# Shaping a minibinder against a streptococcal DUF4440 protein

The target was a DUF4440 domain-containing protein from Streptococcus. Its binding site consisted mostly of strands and loops, rich in aromatic side chains and bordered by a helix.

Target sequence: MTDTENIIALQAEIWDNILARNTKRLREIYPQDHLFRHVDGYYQILDEYLSTLASGTFRYYTYEPVKETVTFVDDSHAILHSRAKSDARIYGMHKVWRIDFKLGFKKVGGRWVPANEDEVGL

Starting minibinder, 70 residues: SLMERFNAIVKEVKGMTSDRELKKKIRYLIKKYKFKIPGISVDEFIDAFADLLGEQGLIPGGEERLRNSQ

A model of the two together, with the target as the first chain:
Amino acid sequence: MTDTENIIALQAEIWDNILARNTKRLREIYPQDHLFRHVDGYYQILDEYLSTLASGTFRYYTYEPVKETVTFVDDSHAILHSRAKSDARIYGMHKVWRIDFKLGFKKVGGRWVPANEDEVGL
Amino acid sequence: SLMERFNAIVKEVKGMTSDRELKKKIRYLIKKYKFKIPGISVDEFIDAFADLLGEQGLIPGGEERLRNSQ
Repeated sequence: MTDTENIIALQAEIWDNILARNTKRLREIYPQDHLFRHVDGYYQILDEYLSTLASGTFRYYTYEPVKETVTFVDDSHAILHSRAKSDARIYGMHKVWRIDFKLGFKKVGGRWVPANEDEVGL
Repeated sequence: SLMERFNAIVKEVKGMTSDRELKKKIRYLIKKYKFKIPGISVDEFIDAFADLLGEQGLIPGGEERLRNSQ
């Protein structure tokens, strides 16, 4: 599979686990260094995000990719521009949301994993 | 928690009568509280937030907002 296909497949796997609220698998997919917060209200962004799925503050029922475009910063760093629709309940607001974000990815040990925004120039 | 930050925003905007000023205030508070909005445009989120406040009776004009959101 090409790097583009692997990144898109990883994005699809991530969303399969978001819809299933499989926070254990999501924690395995994301590098632990995505976000650290310690002492006095520090939050791990990853931990905080996973807790919002577990609590239902973010609850996604469907995910429909509309357009996904991968741009390579170099051979091991990429940006996915993802446009999608999701039937979701976000902070109690239930509607079909238009999702539009740019996601960083990096290749580590021959595998693509999520990357922080500063790692890909976002 | 994110719900606590959300509730803080609700408290600060409750009862506001100007749609323009309400949305301007929500945008300011999103920045102040470092509010997380997962891949949704800030404008779409602000519009939905205002609609929710109207539906819940927390700002005047709720009936009109509800009609326009459907």

Nothing was measured in the laboratory; every structure and every effect on binding was computed.

At the outset, the binder's Leu2, Phe6, Phe35 and Phe45 gathered around target Tyr91, while its Ile40, Glu44 and Ala48 lay against target Trp97. Each variant was built on the working design, meaning the best one so far, and compared with it. Below, residues belong to the binder unless marked as the target's.

## Helix 1 and the central loop

With asparagine in place of Leu2 and isoleucine in place of Phe6, engagement with the target was predicted to be preserved. Both still touched target Tyr91, and Asn2 also reached target Thr57, suggesting some latitude in helix 1. The starting sequence remained the working design.

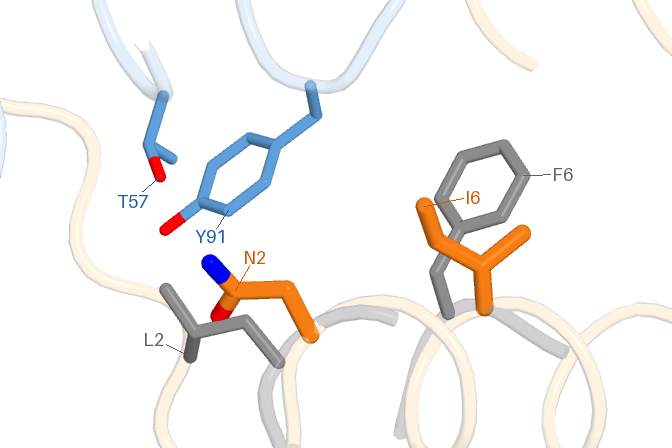
Asn2 and Ile6 beside target Thr57 and Tyr91, with the old binder laid onto the new pose, old side chains gray, new ones orange and target residues blue. Here and below, any dashes link polar atoms that lie close in one sampled model; the text counts only contacts that most of the models share.

Following the introduction of lysine in place of Arg20 and valine in place of Ile40, the modelled complex was about equally stable. Position 20 made no lasting target contact, and valine, a carbon shorter than isoleucine, still reached target Trp97.

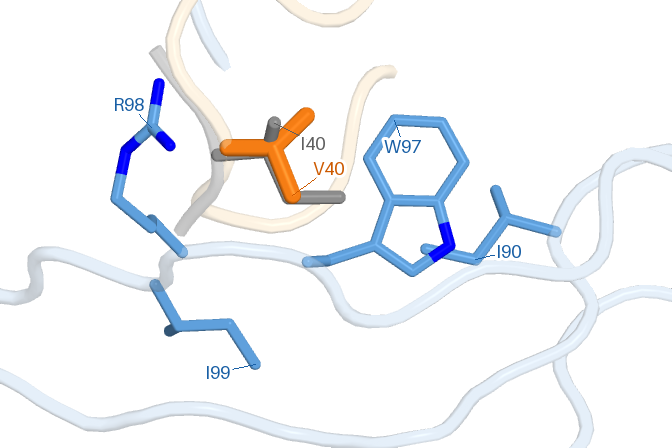
Valine in place of Ile40, near target Ile90 and Trp97.

Per the model, leucine in place of Phe6 and methionine in place of Pro38 probably left affinity unchanged. Leu6 let go of target Tyr91, while Met38 traded target Phe58 for target Phe36, His38 and Tyr49. Gains and losses may have cancelled.

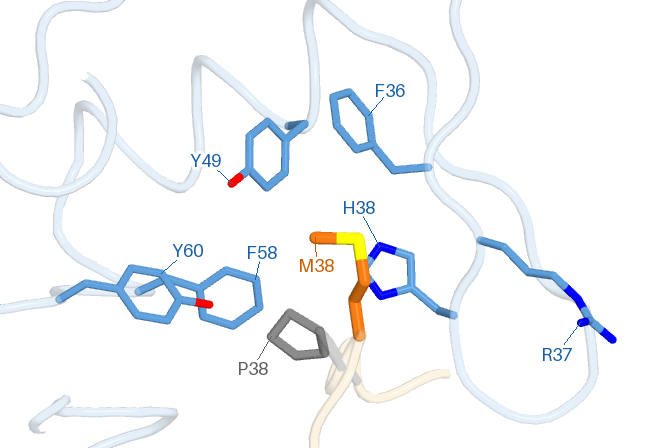
Methionine in place of Pro38, near target Phe36, His38, Tyr49 and Phe58.

## The central loop and helix 3

When the binder took on isoleucine in place of Lys36 and asparagine in place of Phe49, predicted engagement was severely impaired. Previously, the backbone of Lys36 had hydrogen-bonded to target Tyr91, and Phe49 had grazed target Met93. The variant could not be placed reliably, so the cause remained uncertain.

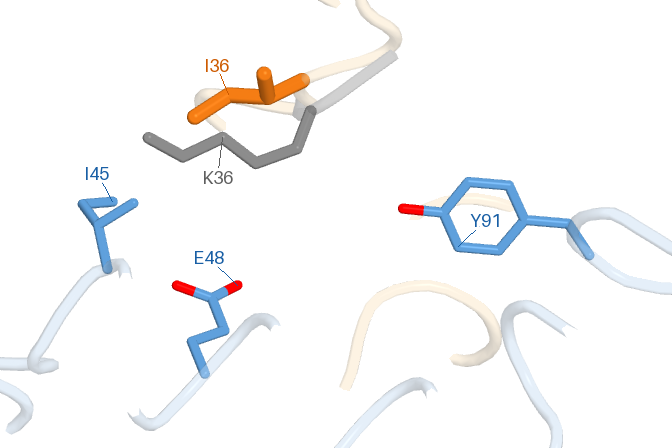
Isoleucine in place of Lys36, overlaid on the earlier pose near target Ile45, Glu48 and Tyr91.

With lysine in place of Arg5 and proline in place of Lys36, the computed complex was about as stable as before. Pro36 kept the backbone hydrogen bond to target Tyr91 and added packing against target His38 and Tyr42, while position 5 stayed free. The extra packing brought no clear net benefit, and neither mutation was kept.

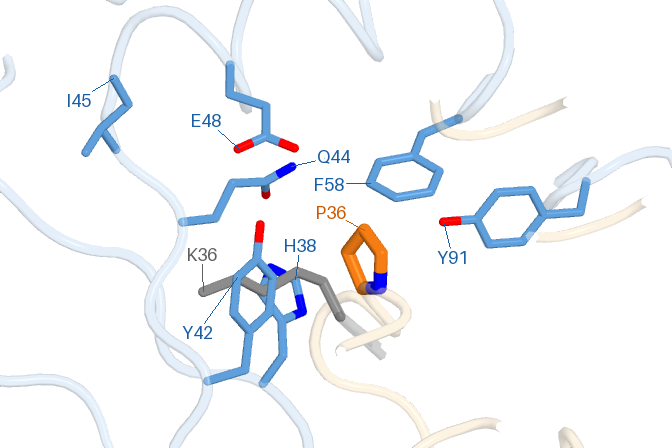
Proline in place of Lys36, near target His38, Tyr42 and Tyr91.

Tyrosine in place of Phe35 and methionine in place of Glu44 lowered predicted affinity. Glu44 had formed a salt bridge with target Lys95 and a hydrogen bond to the backbone of target Arg98. Methionine's uncharged side chain could replace neither, a plausible cause, although no dependable pose emerged and Tyr35 may have contributed.

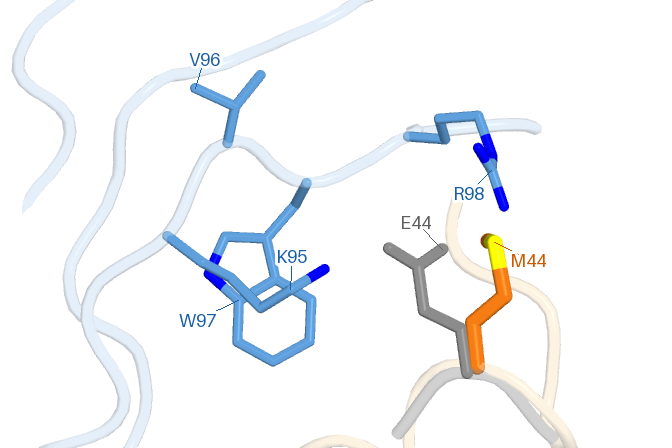
Methionine in place of Glu44, overlaid on the earlier pose near target Lys95, Trp97 and Arg98.

## Around target Tyr91

Given methionine in place of Leu2 and tyrosine in place of Arg5, the binder was expected to engage much as before. Methionine took over leucine's hydrophobic contact with target Tyr91, and Tyr5 found no steady partner on the target.

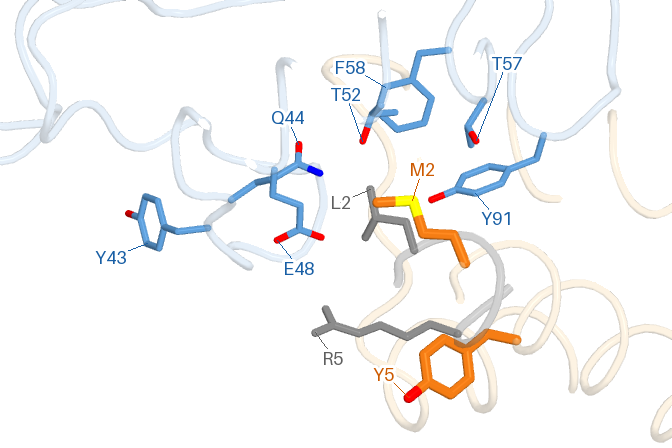
The mutations to Met2 and Tyr5, near target Glu48, Thr52 and Tyr91.

Phenylalanine in place of Leu2 and glutamate in place of Met3 left the modelled complex similarly stable. Phe2 still met target Tyr91, although Phe6 no longer did. Met3 had only brushed target Thr57 and Tyr91, so there was perhaps little to lose there.

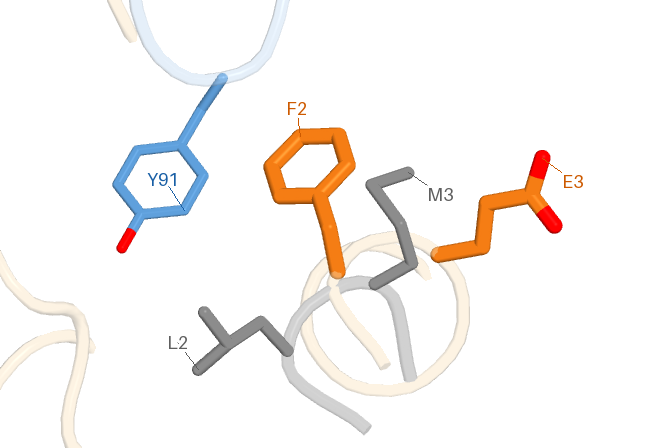
The mutations to Phe2 and Glu3 near target Tyr91, with the old binder laid onto the new pose.

According to the model, proline in place of both Leu2 and Lys36 greatly boosted affinity, and this variant became the working design. Pro2 touched target Glu48 and Thr52 as well as Tyr91. Pro36 kept its backbone hydrogen bond and nestled against target His38, Tyr42 and Phe58, while Arg5 gained a salt bridge to target Glu48.

Proline restricts the backbone and packs well against aromatic rings, which may have suited this surface. Yet Pro36 had brought no gain alongside Lys5, so any benefit from it apparently depended on Pro2, Arg5 or both.

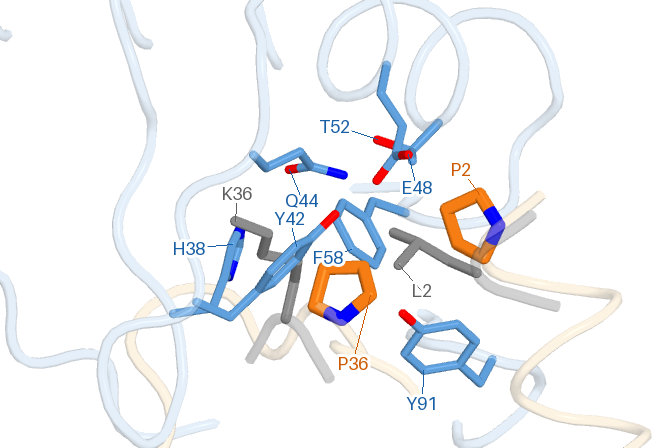
Prolines in place of Leu2 and Lys36, near target His38, Tyr42, Glu48 and Tyr91.

With leucine in place of both Phe6 and Ile37, engagement was predicted to be impaired. Leu37 retained the backbone hydrogen bond to target His38 and the packing against target Val39. However, Leu6 only skimmed target Tyr91, and Pro2 lost target Glu48 and Thr52, suggesting that helix 1 sat less snugly.

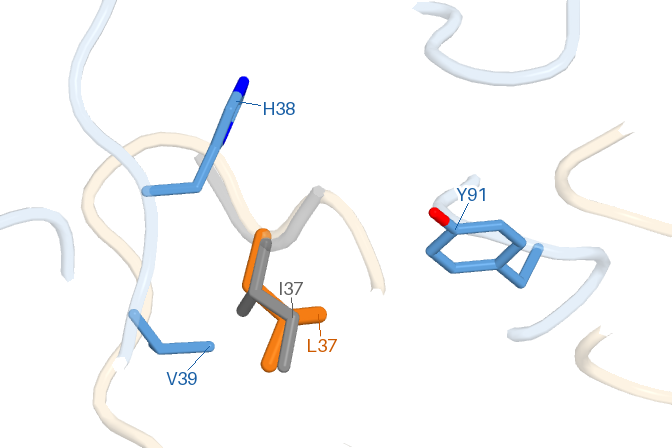
Leucine in place of Ile37, near target His38, Val39 and Tyr91.

After the binder received leucine in place of Phe35 and valine in place of Ile46, the computed complex was far more stable, and both mutations were carried forward. Leu35 still lay against target Tyr91, and position 46 remained outside the interface. Elsewhere, Met3 settled onto target Tyr91 and Phe6 onto target Met93. The smaller side chains may have let helix 1 fit more closely, though neither was tested alone.

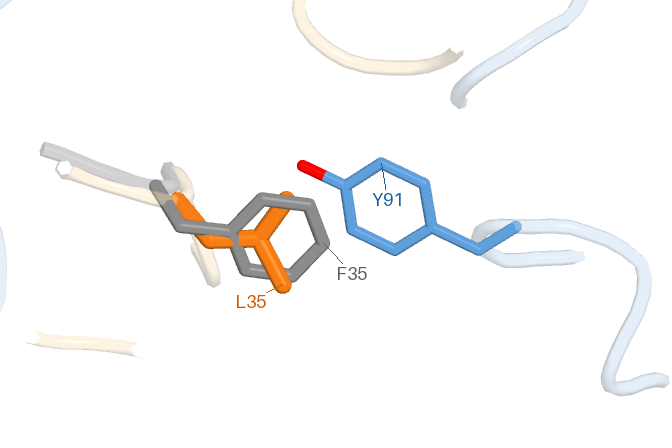
Leucine in place of Phe35, beside target Tyr91.

Leucine in place of Phe6 and tyrosine in place of Leu52 made little difference to predicted affinity. Leu6 held target Tyr91 but lost target Met93. That methionine stayed in contact with position 52 and gained Phe49 as a partner, possibly in compensation.

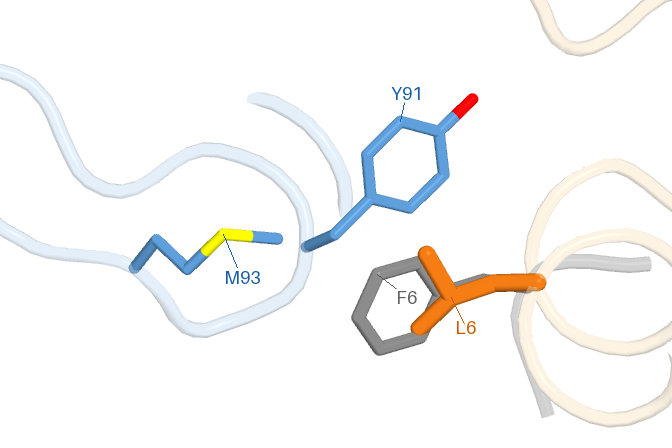
Leucine in place of Phe6, near target Tyr91 and Met93.

## The loop and its flanking helices

When the binder took on tryptophan in place of Leu35 and valine in place of Gly39, modelled engagement fell sharply. Trp35 added hydrogen bonds with target Asp40 and Tyr91. Val39 touched target Trp97 but lost glycine's backbone pairing with target Asp100. Glycine allows backbone shapes that valine resists, a possible explanation, although tryptophan's bulk may also have mattered.

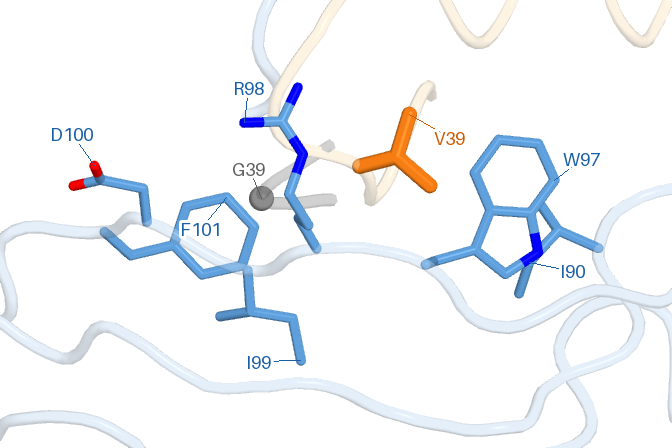
Valine in place of Gly39, near target Trp97 and Asp100.

With lysine in place of Ala8 and glycine in place of Lys34, the complex was predicted to be about equally stable. Position 8 made no lasting target contact, and Gly34 gave up most of lysine's packing against target Tyr42, which therefore seemed dispensable.

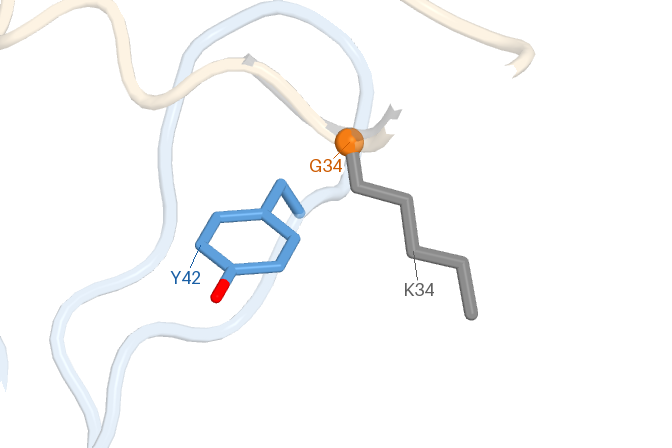
Glycine in place of Lys34, near target Tyr42.

Per the model, valine in place of Phe6 and tyrosine in place of Ile40 probably lowered affinity. Ile40 had rested against target Ile90 and Trp97, whereas Tyr40 lay against target Arg98, perhaps being too large for the hydrophobic niche. Val6 also lost target Met93, and Arg5 its hydrogen bond to target Tyr42.

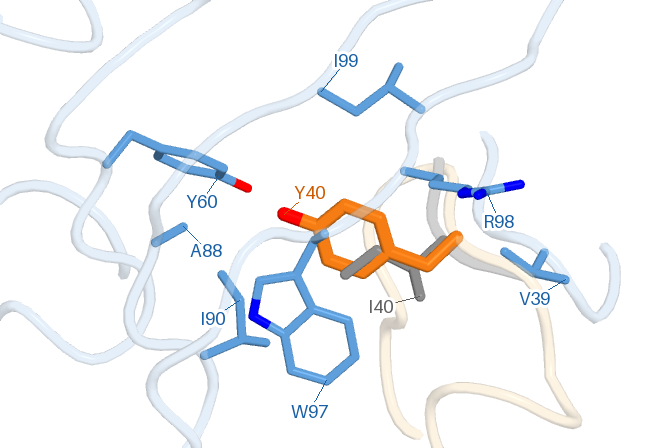
Tyrosine in place of Ile40, near target Ile90, Trp97 and Arg98.

Given tyrosine in place of Phe6 and glutamine in place of Leu52, the binder was expected to preserve its engagement. Tyr6 kept target Tyr91 but not target Met93. Gln52 still touched that methionine and hydrogen-bonded to the backbone of target Gly92, suggesting room for a polar group there.

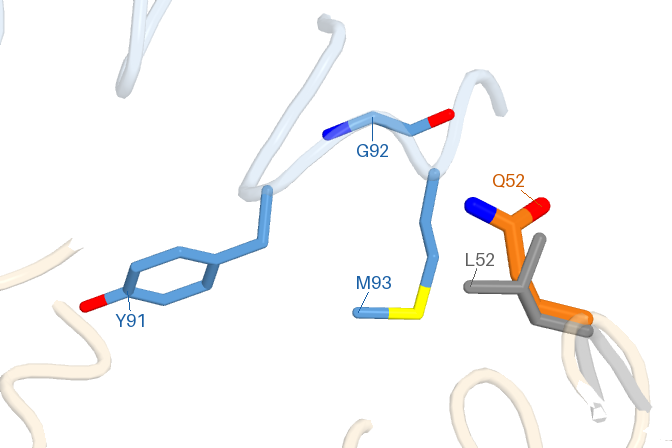
Glutamine in place of Leu52, near target Gly92 and Met93.

Tryptophan in place of Phe6 and histidine in place of Pro36 made the modelled complex less stable. Trp6 kept phenylalanine's partners. His36 gained a backbone hydrogen bond to target His38 but lost target Tyr42, and Ile37 lost its own bond to target His38. Proline may have held this stretch in a more suitable shape.

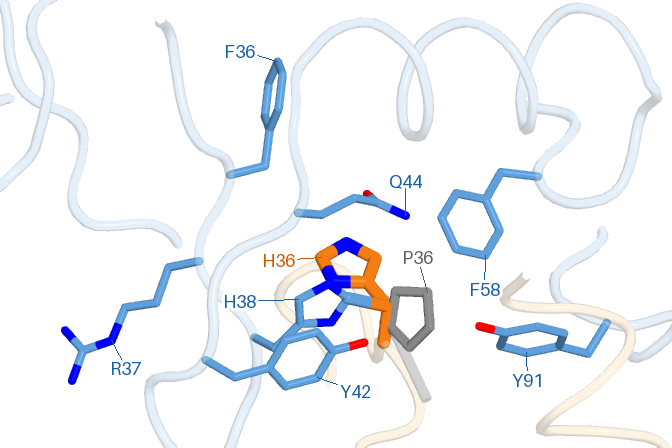
Histidine in place of Pro36, near target His38, Tyr42, Gln44 and Phe58.

Tryptophan in place of Leu52 and lysine in place of Gly62 raised predicted affinity, and both entered the working design. Trp52 stayed against target Met93, now joined by Phe49, although Ile37 lost its packing with target Val39. Aromatic rings pair favorably with methionine, which might explain the gain. Lys62 made no steady target contact but could have stabilized helix 4, since lysine suits helices better than glycine.

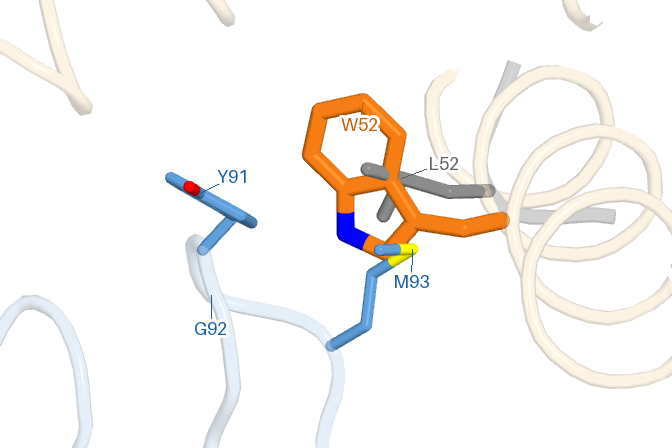
Tryptophan in place of Leu52, near target Tyr91, Gly92 and Met93.

With lysine in place of Arg5 and valine in place of Thr17, predicted engagement was preserved, and neither mutation was adopted. Position 17 stayed outside the interface. Lys5 lost arginine's salt bridge to target Glu48 and hydrogen bond to target Tyr42; the contacts did not explain why this cost so little.

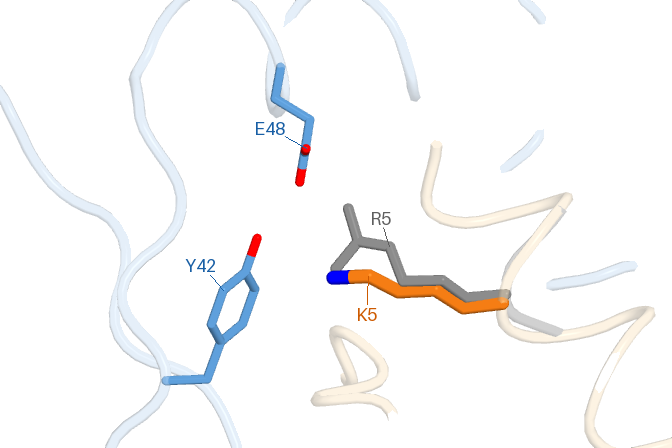
Lysine in place of Arg5, near target Tyr42 and Glu48.

## The whole interface

The best design carried Pro2, Leu35, Pro36, Val46, Trp52 and Lys62. It was predicted to bind far better than the start, with a confidently modelled interface.

Final sequence: SPMERFNAIVKEVKGMTSDRELKKKIRYLIKKYKLPIPGISVDEFVDAFADWLGEQGLIPGKEERLRNSQ

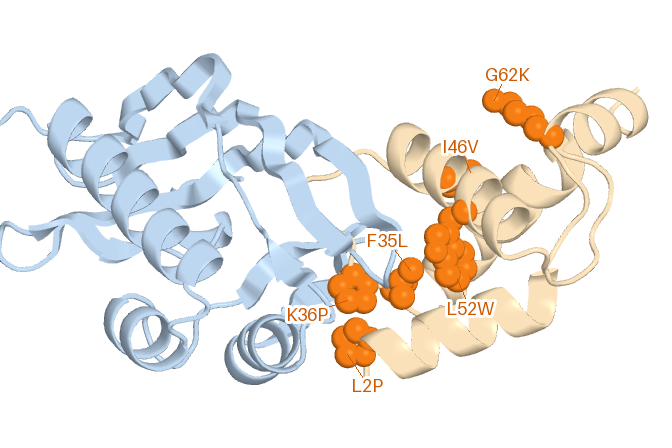
The final complex, with the target pale blue, the binder pale orange and side chains that differ from the start as orange spheres.

The predictions favored a binder that surrounded target Tyr91, Met93 and Trp97 with hydrophobic side chains. Pro2, Met3, Phe6, Leu35 and Phe45 enclosed the tyrosine, aromatic residues at positions 6, 45, 49 and 52 covered the methionine, and Ile40, Phe45 and Ala48 met the tryptophan. Glu44 complemented the charge of target Lys95, whereas the salt bridge from Arg5 appeared optional.

In the loop, the predictions favored proline at 36 when accompanied by Pro2 and Arg5, a compact aliphatic residue at 40, and Ile37 and Gly39 offering backbone hydrogen bonds to target His38 and Asp100. Because mutations came in pairs, the warnings are tentative: avoid isoleucine or histidine at 36, leucine at 37, valine at 39, tyrosine or tryptophan at 35, a large ring at 40, loss of the charge at 44, and a small polar residue at 49.